Biochemist: Which surface of the target does the binder cover?

Structural biologist: A mostly helical face of a hemerythrin family protein from Dechloromonas agitata, with hydrophobic side chains bordered by polar ones. Every structure and outcome here is computed, not measured.

Biochemist: The target sequence is: MRITWGPDLQLGHRVIDGQHEELINLLNELDGAVAGDGALLADVLRRLDAYVLFHFSTEESLMRSLHQPEWLAAHRDEHRHFIAQMAAVREQARSCPAETVARLAEYLTQWLREHILVSDRRLVLALNQHAAADRLASTR

The starting minibinder, our first template, is: MSDEEFRRRFARLLDKYFGSPDAEFSEEIAERFMEELNRLIDEYFADYYAAGLEPTLDAQERYDRAANEAREAQ

A model of the two together, with the target as the first chain:
């Protein structure tokens, strides 16, 4: 298992924490699929690709409610950079699916830790502050 | 937008971009998929915001149902 889900990764936002946990589950499925046949590996990779983009889209949609367009643009740049790196790894490893899995898993592990602990922590703090402010405004 | 309508539209997007076992991942494919998905998620969240609610998006359940629906349409 490349990352163990636990309290040190939980940021305090139900949607984002749930999606981060599922990304970890898919990463661990990918690691297990290295020993499987090509159809299993291809299925896990396809599900991982789609889920990563779903997670990015969810974060970007939540960030639009914060009305901080420069921050949103910077966060989207992080997402686009990750997507470019995923595509580059696949291009470099086209001839070996097991090498592709190993390289993607290593890159995703490092990226996920940094994204969660730095970028998404800041995002969750802002989202939780915004929700609290909205509740206070509606009680006034 | 209802949960059922969201799942149907999400399933169609998953099938369109990731429905083939031979689907490849590229920056262009990812950008096009995210453009459509961003609009879909924004439309879904809009009802929550209009009601003064924080969106509750059960990411795993919604993804699994959309992915299963896309597979059955194959």
């Amino acid at each position: 298992m490349r990352i163990t889900w636990g309290p040190d990764l939980q940021l305090g936002h139900r949607v984002i924490d749930g999606q981060h946990e599922e990304l970890i589950n898919l990463l661990n499925e990918l690691d297990g699929a290295v020993a499987g046949d090509g159809a299993l590996l291809a299925d896990v990779l396809r599900r991982l690709d789609a889920y990563v983009l779903f997670h990015f889209s969810t974060e970007e949609s939540l960030m639009r409610s914060l009305h901080q367009p420069e921050w949103l643009a910077a966060h989207r740049d992080e997402h686009r950079h990750f997507i470019a790196q995923m595509a580059a790894v696949r291009e470099q490893a086209r001839s070996c699916p097991a090498e592709t899995v190993a390289r993607l898993a290593e890159y995703l592990t490092q990226w996920l830790r940094e994204h969660i602990l730095v970028s998404d922590r800041r995002l969750v703090l802002a989202l939780n502050q915004h929700a609290a402010a909205d509740r206070l405004a509606s009680t006034r | 937008m209802s949960d059922e309508e969201f799942r149907r539209r999400f399933a169609r997007l998953l099938d369109k971009y990731f429905g083939s076992p031979d689907a490849e991942f590229s920056e262009e494919i990812a950008e096009r998929f995210m453009e459509e998905l961003n609009r879909l998620i924004d439309e879904y969240f809009a009802d929550y915001y209009a009601a003064g609610l924080e969106p509750t998006l059960d990411a795993q359940e919604r993804y699994d149902r959309a992915a299963n629906e896309a597979r059955e349409a194959q």

What's the verdict on the binder changes F18N, S26N, M34I and L57F?

Structural biologist: In the binder, Phe18 and Met34 meet target Leu53, Ser26 grazes target Ala87, and Leu57 contacts target Val15 and Phe54. Unfavourable: predicted binding is much weaker, with no reliable pose. Losing Phe18's ring may uncover hydrophobic surface.

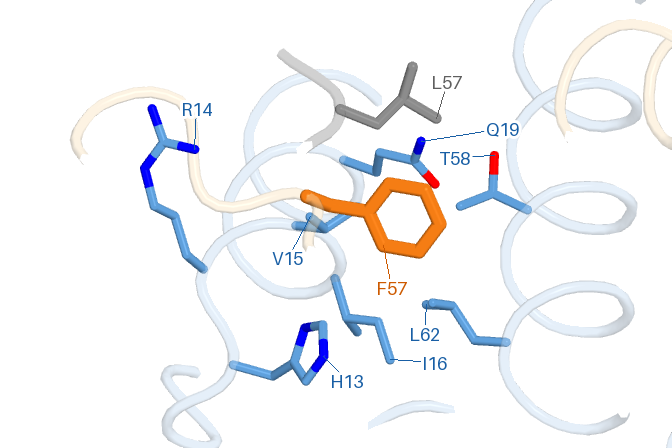
L57F overlaid near target Val15 and Gln19, with old side chains gray, new ones orange and target residues blue. The close-ups each come from a single predicted structure, whose polar contacts are dashed; some don't hold up in repeat predictions, and the text doesn't count them.

Biochemist: Any binding benefit from F18K, M34F, L37Y and D42H?

Structural biologist: Binder Phe18, Met34 and Leu37 cover the target's Leu53–Phe54 patch, while Asp42 pairs with target Arg64. None; the set is a major predicted liability. No placement is convincing, perhaps because larger rings crowd the patch and histidine cannot replace the negative charge.

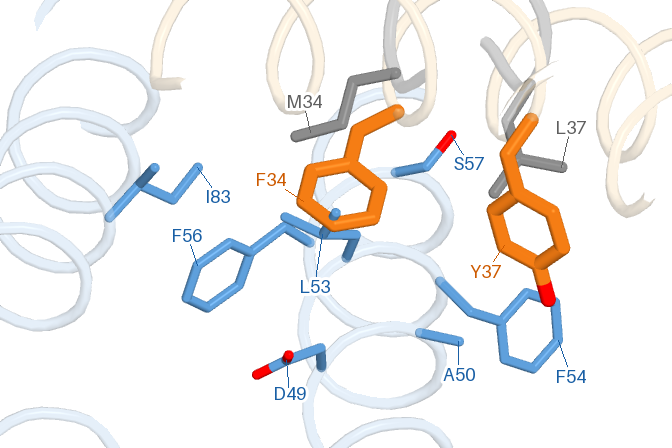
M34F and L37Y overlaid near target Leu53, Phe54 and Ser57.

Biochemist: Can D42Q, F45R, L57F and Y63Q be regarded as beneficial?

Structural biologist: Binder Asp42 and Phe45 meet target Ser61; Leu57 and Tyr63 meet target Phe54. No, they model as highly detrimental. The binder shifts. Phe57 still reaches Phe54, but both glutamines disengage and Arg45 only skims Ser61, suggesting too much contact is lost together.

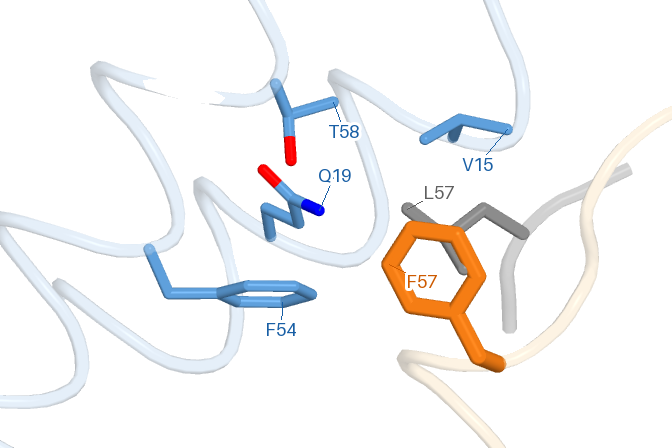
L57F beside target Val15 and Phe54.

Biochemist: Would I regret ordering L37Y, Y49D, E54Y and T56D?

Structural biologist: Binder Leu37 touches target Phe54 and Ser57, with Tyr49 on Ser65, Glu54 on Ala131 and Thr56 just reaching Arg14. Probably; expected binding falls sharply. Tyr37 keeps its partners, but Asp49 detaches, and Tyr54 and Asp56 make only glancing contact. Binder Asn38 loses its hydrogen bond and Ile41 its packing, possibly displaced by Tyr37.

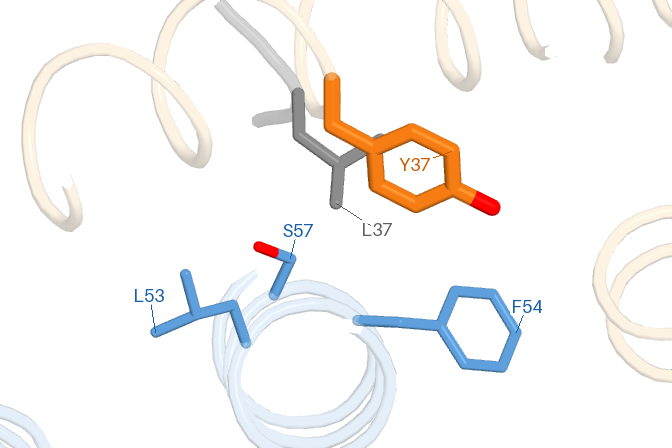
L37Y beside target Phe54 and Ser57.

Biochemist: How about E24H, F25Y, E27S and F45Q?

Structural biologist: Binder Glu24 is free, Phe25 reaches target Ile83 and Met86, Glu27 touches Ala84, and Phe45 covers Ser61 and Leu62. Unfavourable, with far weaker predicted binding. His24 stays free, Tyr25 loses Ile83, and Ser27 makes little contact. Gln45 hydrogen-bonds to target Ser61, which may not repay the lost packing.

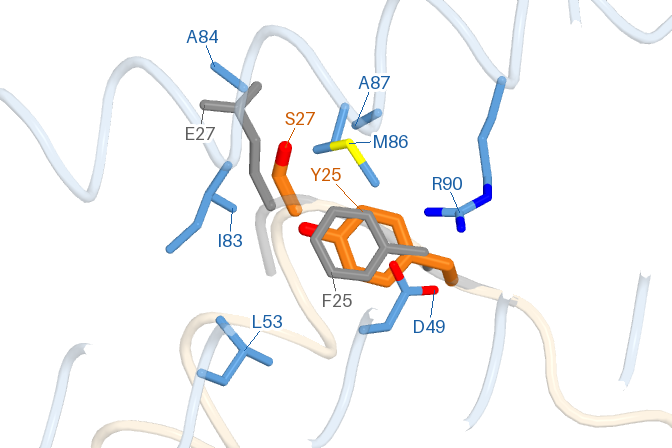
F25Y and E27S near target Ile83, Ala84 and Met86.

Biochemist: Any gain from F10L, F45D and Q60R?

Structural biologist: Binder Phe10 rests on target Phe54, Phe45 on Ser61 and Leu62, and Gln60 on Glu22. None; computed binding drops heavily. All the replacements merely brush the target, and new salt bridges elsewhere apparently fail to compensate.

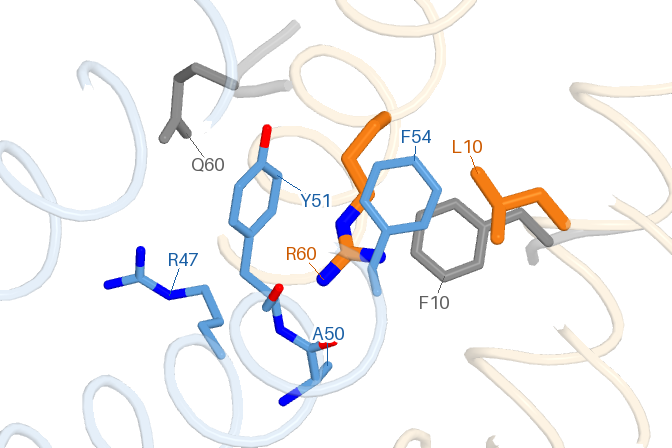
Q60R and F10L near target Arg47, Tyr51 and Phe54.

Biochemist: Are A30P, F33L, E54Q and Y63N beneficial?

Structural biologist: Binder Ala30 and Phe33 share target Leu53, Glu54 touches Ala131, and Tyr63 lies against Ala50, Tyr51 and Phe54. No, they are predicted to be very harmful, leaving the pose uncertain. Proline, lacking a backbone NH, could distort the second helix.

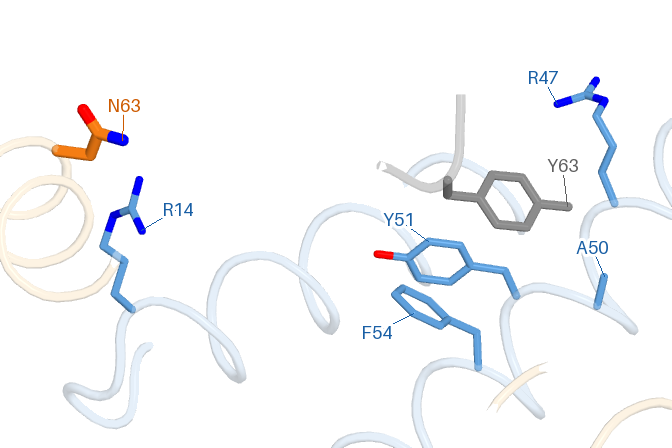
Y63N overlaid near target Tyr51 and Phe54.

Biochemist: Would I regret E24D, N38Y and D42N?

Structural biologist: Binder Glu24 has no stable partner, Asn38 hydrogen-bonds to target Ser57, and Asp42 engages Ser61 and Arg64. Probably; modelled binding is far worse. No dependable complex emerges. Tyrosine may be too bulky, and asparagine cannot keep the salt bridge.

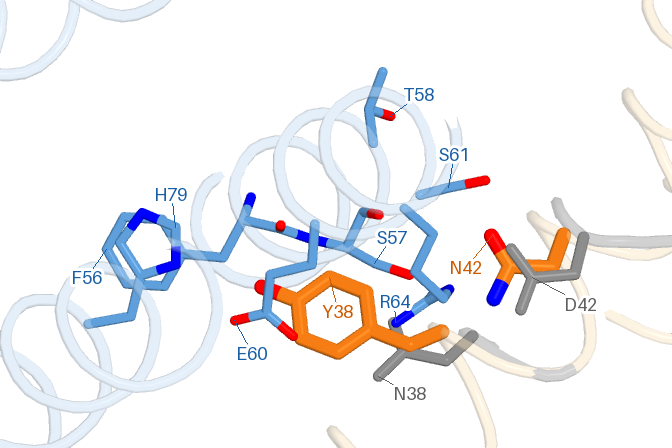
N38Y and D42N overlaid near target Ser57, Ser61 and Arg64.

Biochemist: Your verdict on E27D, M34I, E54D and Q60F?

Structural biologist: Binder Met34 spans target Leu53, Phe56 and Ser57; Glu27, Glu54 and Gln60 touch Ala84, Ala131 and Glu22 respectively. Strongly unfavourable in prediction, without a trustworthy pose. Branched isoleucine may lack methionine's flexible reach.

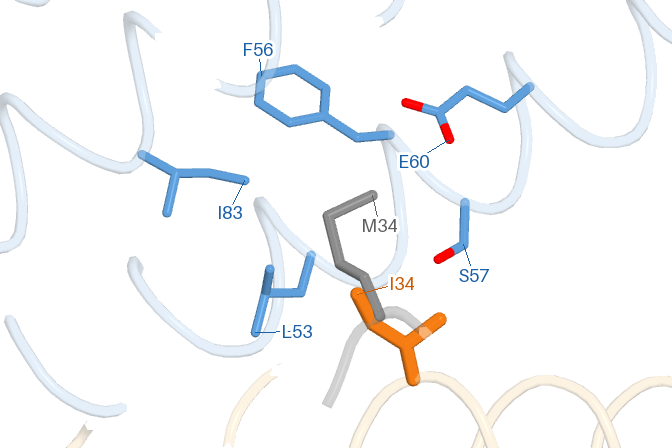
M34I beside target Leu53, Phe56 and Ser57.

Biochemist: Any benefit from A30V, F33T and P55Y?

Structural biologist: Binder Ala30 and Phe33 sit against target Leu53, and Pro55 grazes Val15. None; they carry a large predicted cost, and placement is unresolved. Valine and threonine both favour helices less, which might unsettle this segment.

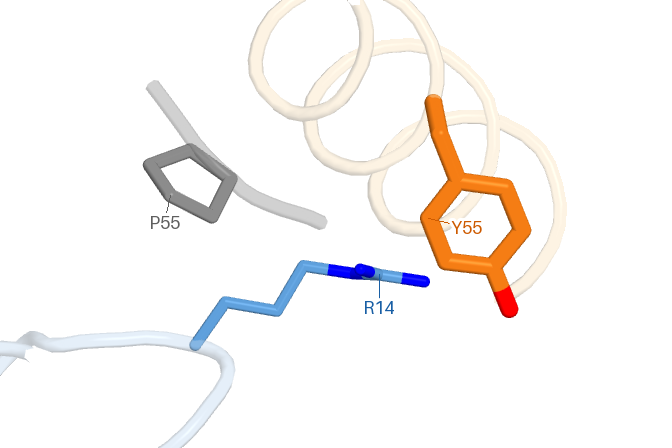
P55Y overlaid near target Arg14.

Biochemist: Could F25E, N38A, D42N and A59T help engagement?

Structural biologist: Binder Phe25 lies among target Asp49, Ile83 and Met86. Asn38 bonds to target Ser57, Asp42 to Arg64, and Ala59 touches Gln19 and Phe54. No, expected binding is much poorer, with no credible pose. Glutamate plausibly suits neither the hydrophobic neighbours nor Asp49's charge.

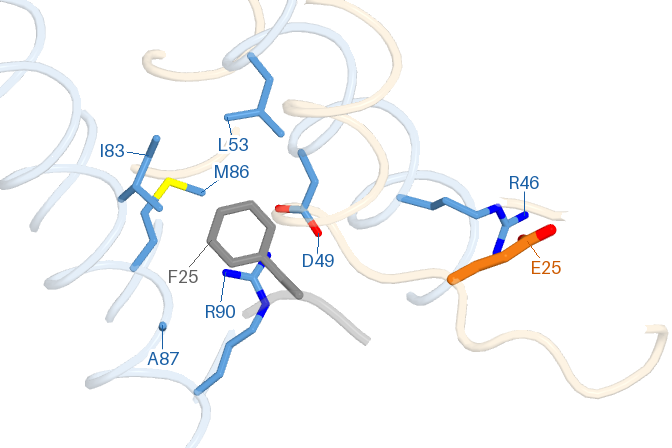
F25E overlaid near target Asp49, Ile83 and Met86.

Biochemist: Are F18L, S20V, L57I and A59G an order I'd regret?

Structural biologist: Binder Phe18 covers target Asp49, Ala50 and Leu53, Ser20 skims Arg46, and Leu57 and Ala59 contact Phe54. Probably; predicted binding worsens greatly. The docking is unclear, but leucine may cover less than the ring, and glycine could loosen the third helix.

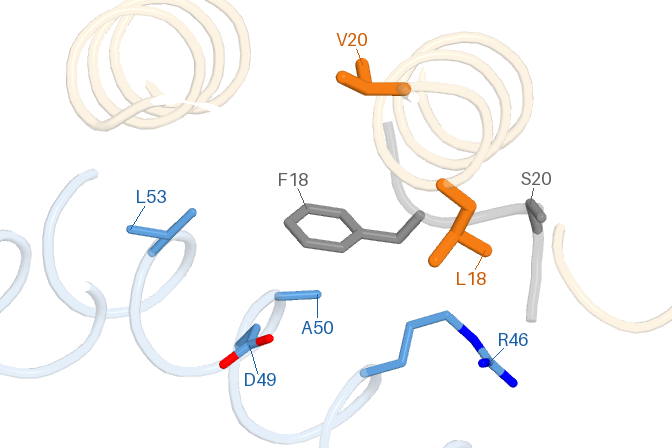
F18L and S20V overlaid near target Arg46 and Leu53.

Biochemist: What's the verdict on L37K, D42M and A59N?

Structural biologist: Binder Leu37 and Ala59 adjoin target Phe54, while Asp42 pairs with Arg64. Very unfavourable by computation, with no well-defined pose. Lysine would likely bury a charge, and methionine gives up the ion pair.

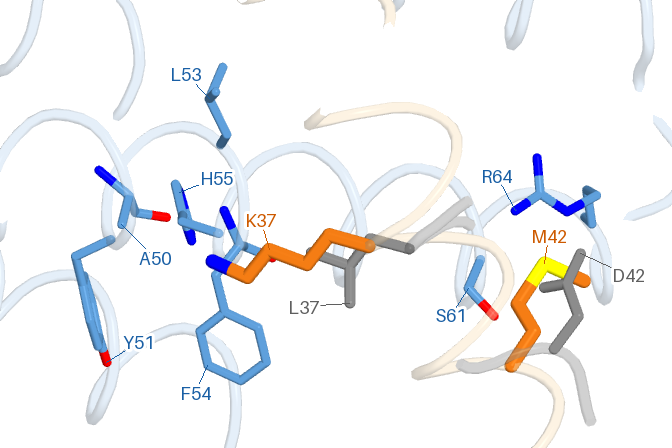
L37K and D42M overlaid near target Phe54 and Arg64.

Biochemist: Any advantage in F25L, S26T, F33Y and N38K?

Structural biologist: Binder Phe25 and Ser26 meet target Ala87, Phe33 meets Leu53, and Asn38 bonds to Ser57. None; modelled binding suffers badly. Without a reliable pose, contacts cannot explain why.

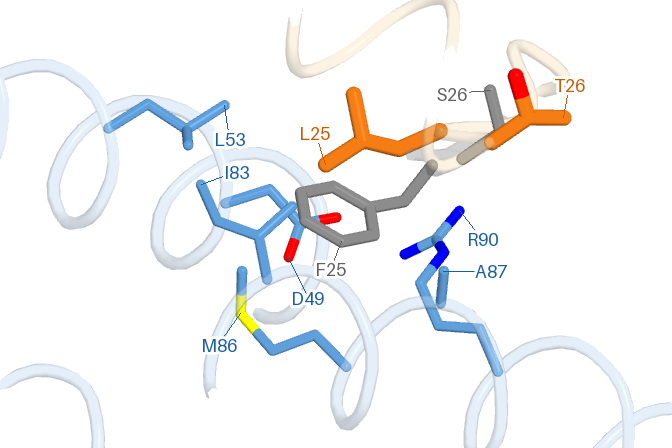
F25L and S26T near target Ile83, Met86 and Ala87.

Biochemist: Can F25V, F33V, I41T and E54F count as beneficial?

Structural biologist: Binder Phe25 stretches from target Asp49 to Arg90; Phe33 touches Leu53, Ile41 touches Phe54 and Ser57, and Glu54 touches Ala131. No, the predicted harm is large. The binder moves, Val25 retains only Ala87, and its residue 54 disengages. Val33 keeps Leu53 and Thr41 bonds to Ser57, but reduced hydrophobic coverage probably outweighs that.

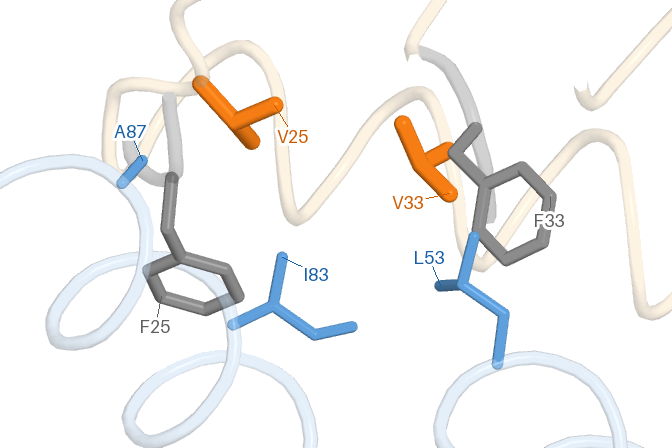
F25V and F33V near target Leu53, Ile83 and Ala87.

Biochemist: Would I regret F10V, E24W and Y63A?

Structural biologist: Binder Phe10 and Tyr63 contact target Phe54, Tyr63 also bonds to Arg47's backbone, and Glu24 is unengaged. No, predicted binding improves, and this candidate becomes the template. Val10 and Ala63 lose contact, while Trp24 meets target Arg94. The binder shifts, bringing its Gln60 to target Leu62 and its Glu54 to His130. That repositioning may explain the gain, though no individual change can be credited.

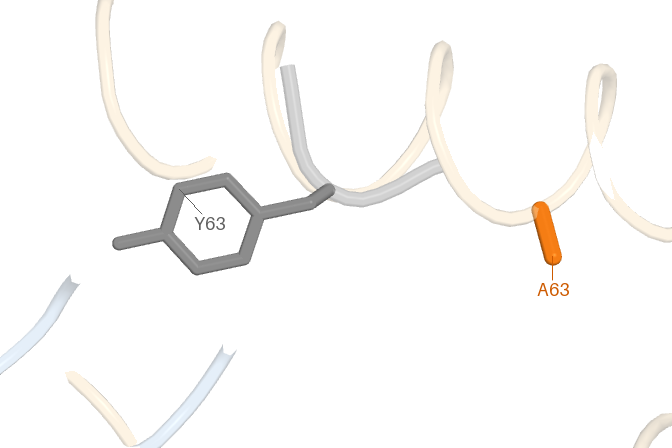
Y63A, with no target residue near enough to draw.

Biochemist: What's the verdict on V10F, E54Y, Q60W and A63Y?

Structural biologist: Binder Val10 and Ala63 are free, and Gln60 touches target Leu62. Glu54 bonds to target His67 and His130 but sits near negatively charged Asp134. Favourable: predicted binding improves, giving a new template. Restored Phe10 and Tyr63 contact target Phe54, with Tyr63 now bonding to Thr58. Trp60 covers target Thr58, Ser61 and Leu62. Tyr54 packs against Ser65 and both histidines, bonding to His67. Broader packing and less charge repulsion probably help. E54Y also appeared in a much poorer candidate, so its value may depend on pose and accompanying changes.

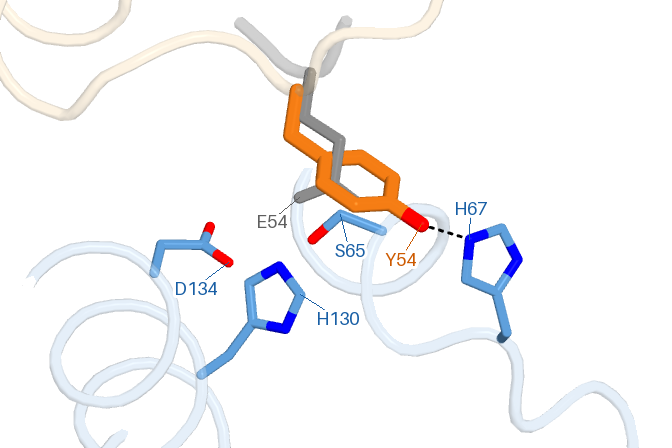
E54Y beside target Ser65, His67, His130 and Asp134.

Biochemist: Any benefit from D15E, E27D, M34E and W60Y?

Structural biologist: Binder Asp15 is free, Glu27 touches target Ala84, Met34 meets Leu53 and Phe56, and Trp60 spans Thr58 to Leu62. None; they are a severe predicted liability, leaving no convincing pose. Glutamate at 34 likely forces charge against hydrophobic surface.

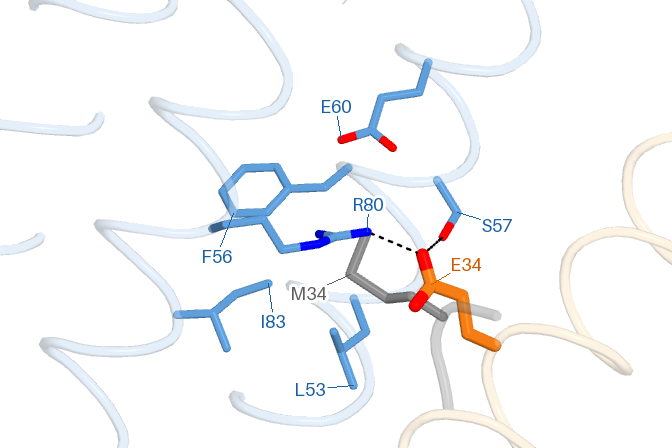
M34E beside target Leu53, Phe56 and Arg80.

Biochemist: Which design comes out best?

Structural biologist: The template carrying E24W, E54Y and Q60W, with Phe10 and Tyr63 restored. Its interface is confidently modelled, and its predicted binding far exceeds the start's: MSDEEFRRRFARLLDKYFGSPDAWFSEEIAERFMEELNRLIDEYFADYYAAGLYPTLDAWERYDRAANEAREAQ

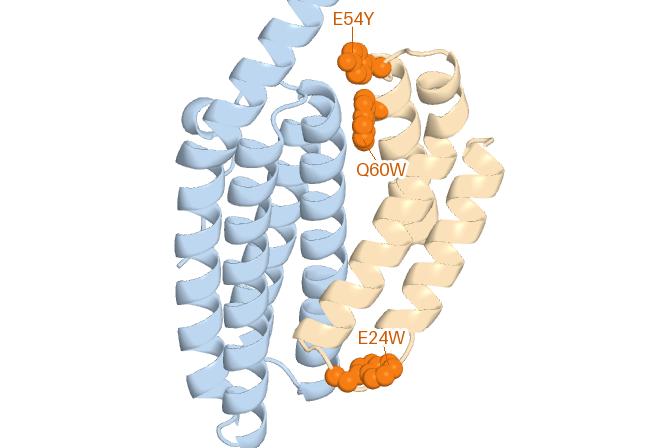
The final complex, with the target pale blue, the binder pale orange and changed side chains as orange spheres.

Biochemist: So what does this target want?

Structural biologist: The predictions favour hydrophobic coverage of target Leu53 and Phe54 by binder Phe18, Ala30, Phe33, Met34 and Leu37, with Phe25 extending toward Ile83 and Met86. Phe10 and Tyr63 add packing, although one improved candidate lacks both. In the shifted pose, binder position 54 suits a tyrosine by the target's histidines, and 60 a tryptophan over Leu62. Trp24 shows no steady final contact, so its role is uncertain.

Polar pairs border that core: binder Asn38 with target Ser57, and binder Glu31, Asp42, Glu61 and Arg71 with target Arg80, Arg64, Arg14 and Glu22 respectively. The predictions argue against charge or extra bulk at binder 34 and 37, smaller side chains at 18 and 25, and losing the acid at 42. Since changes always come in groups, each of these preferences remains an inference.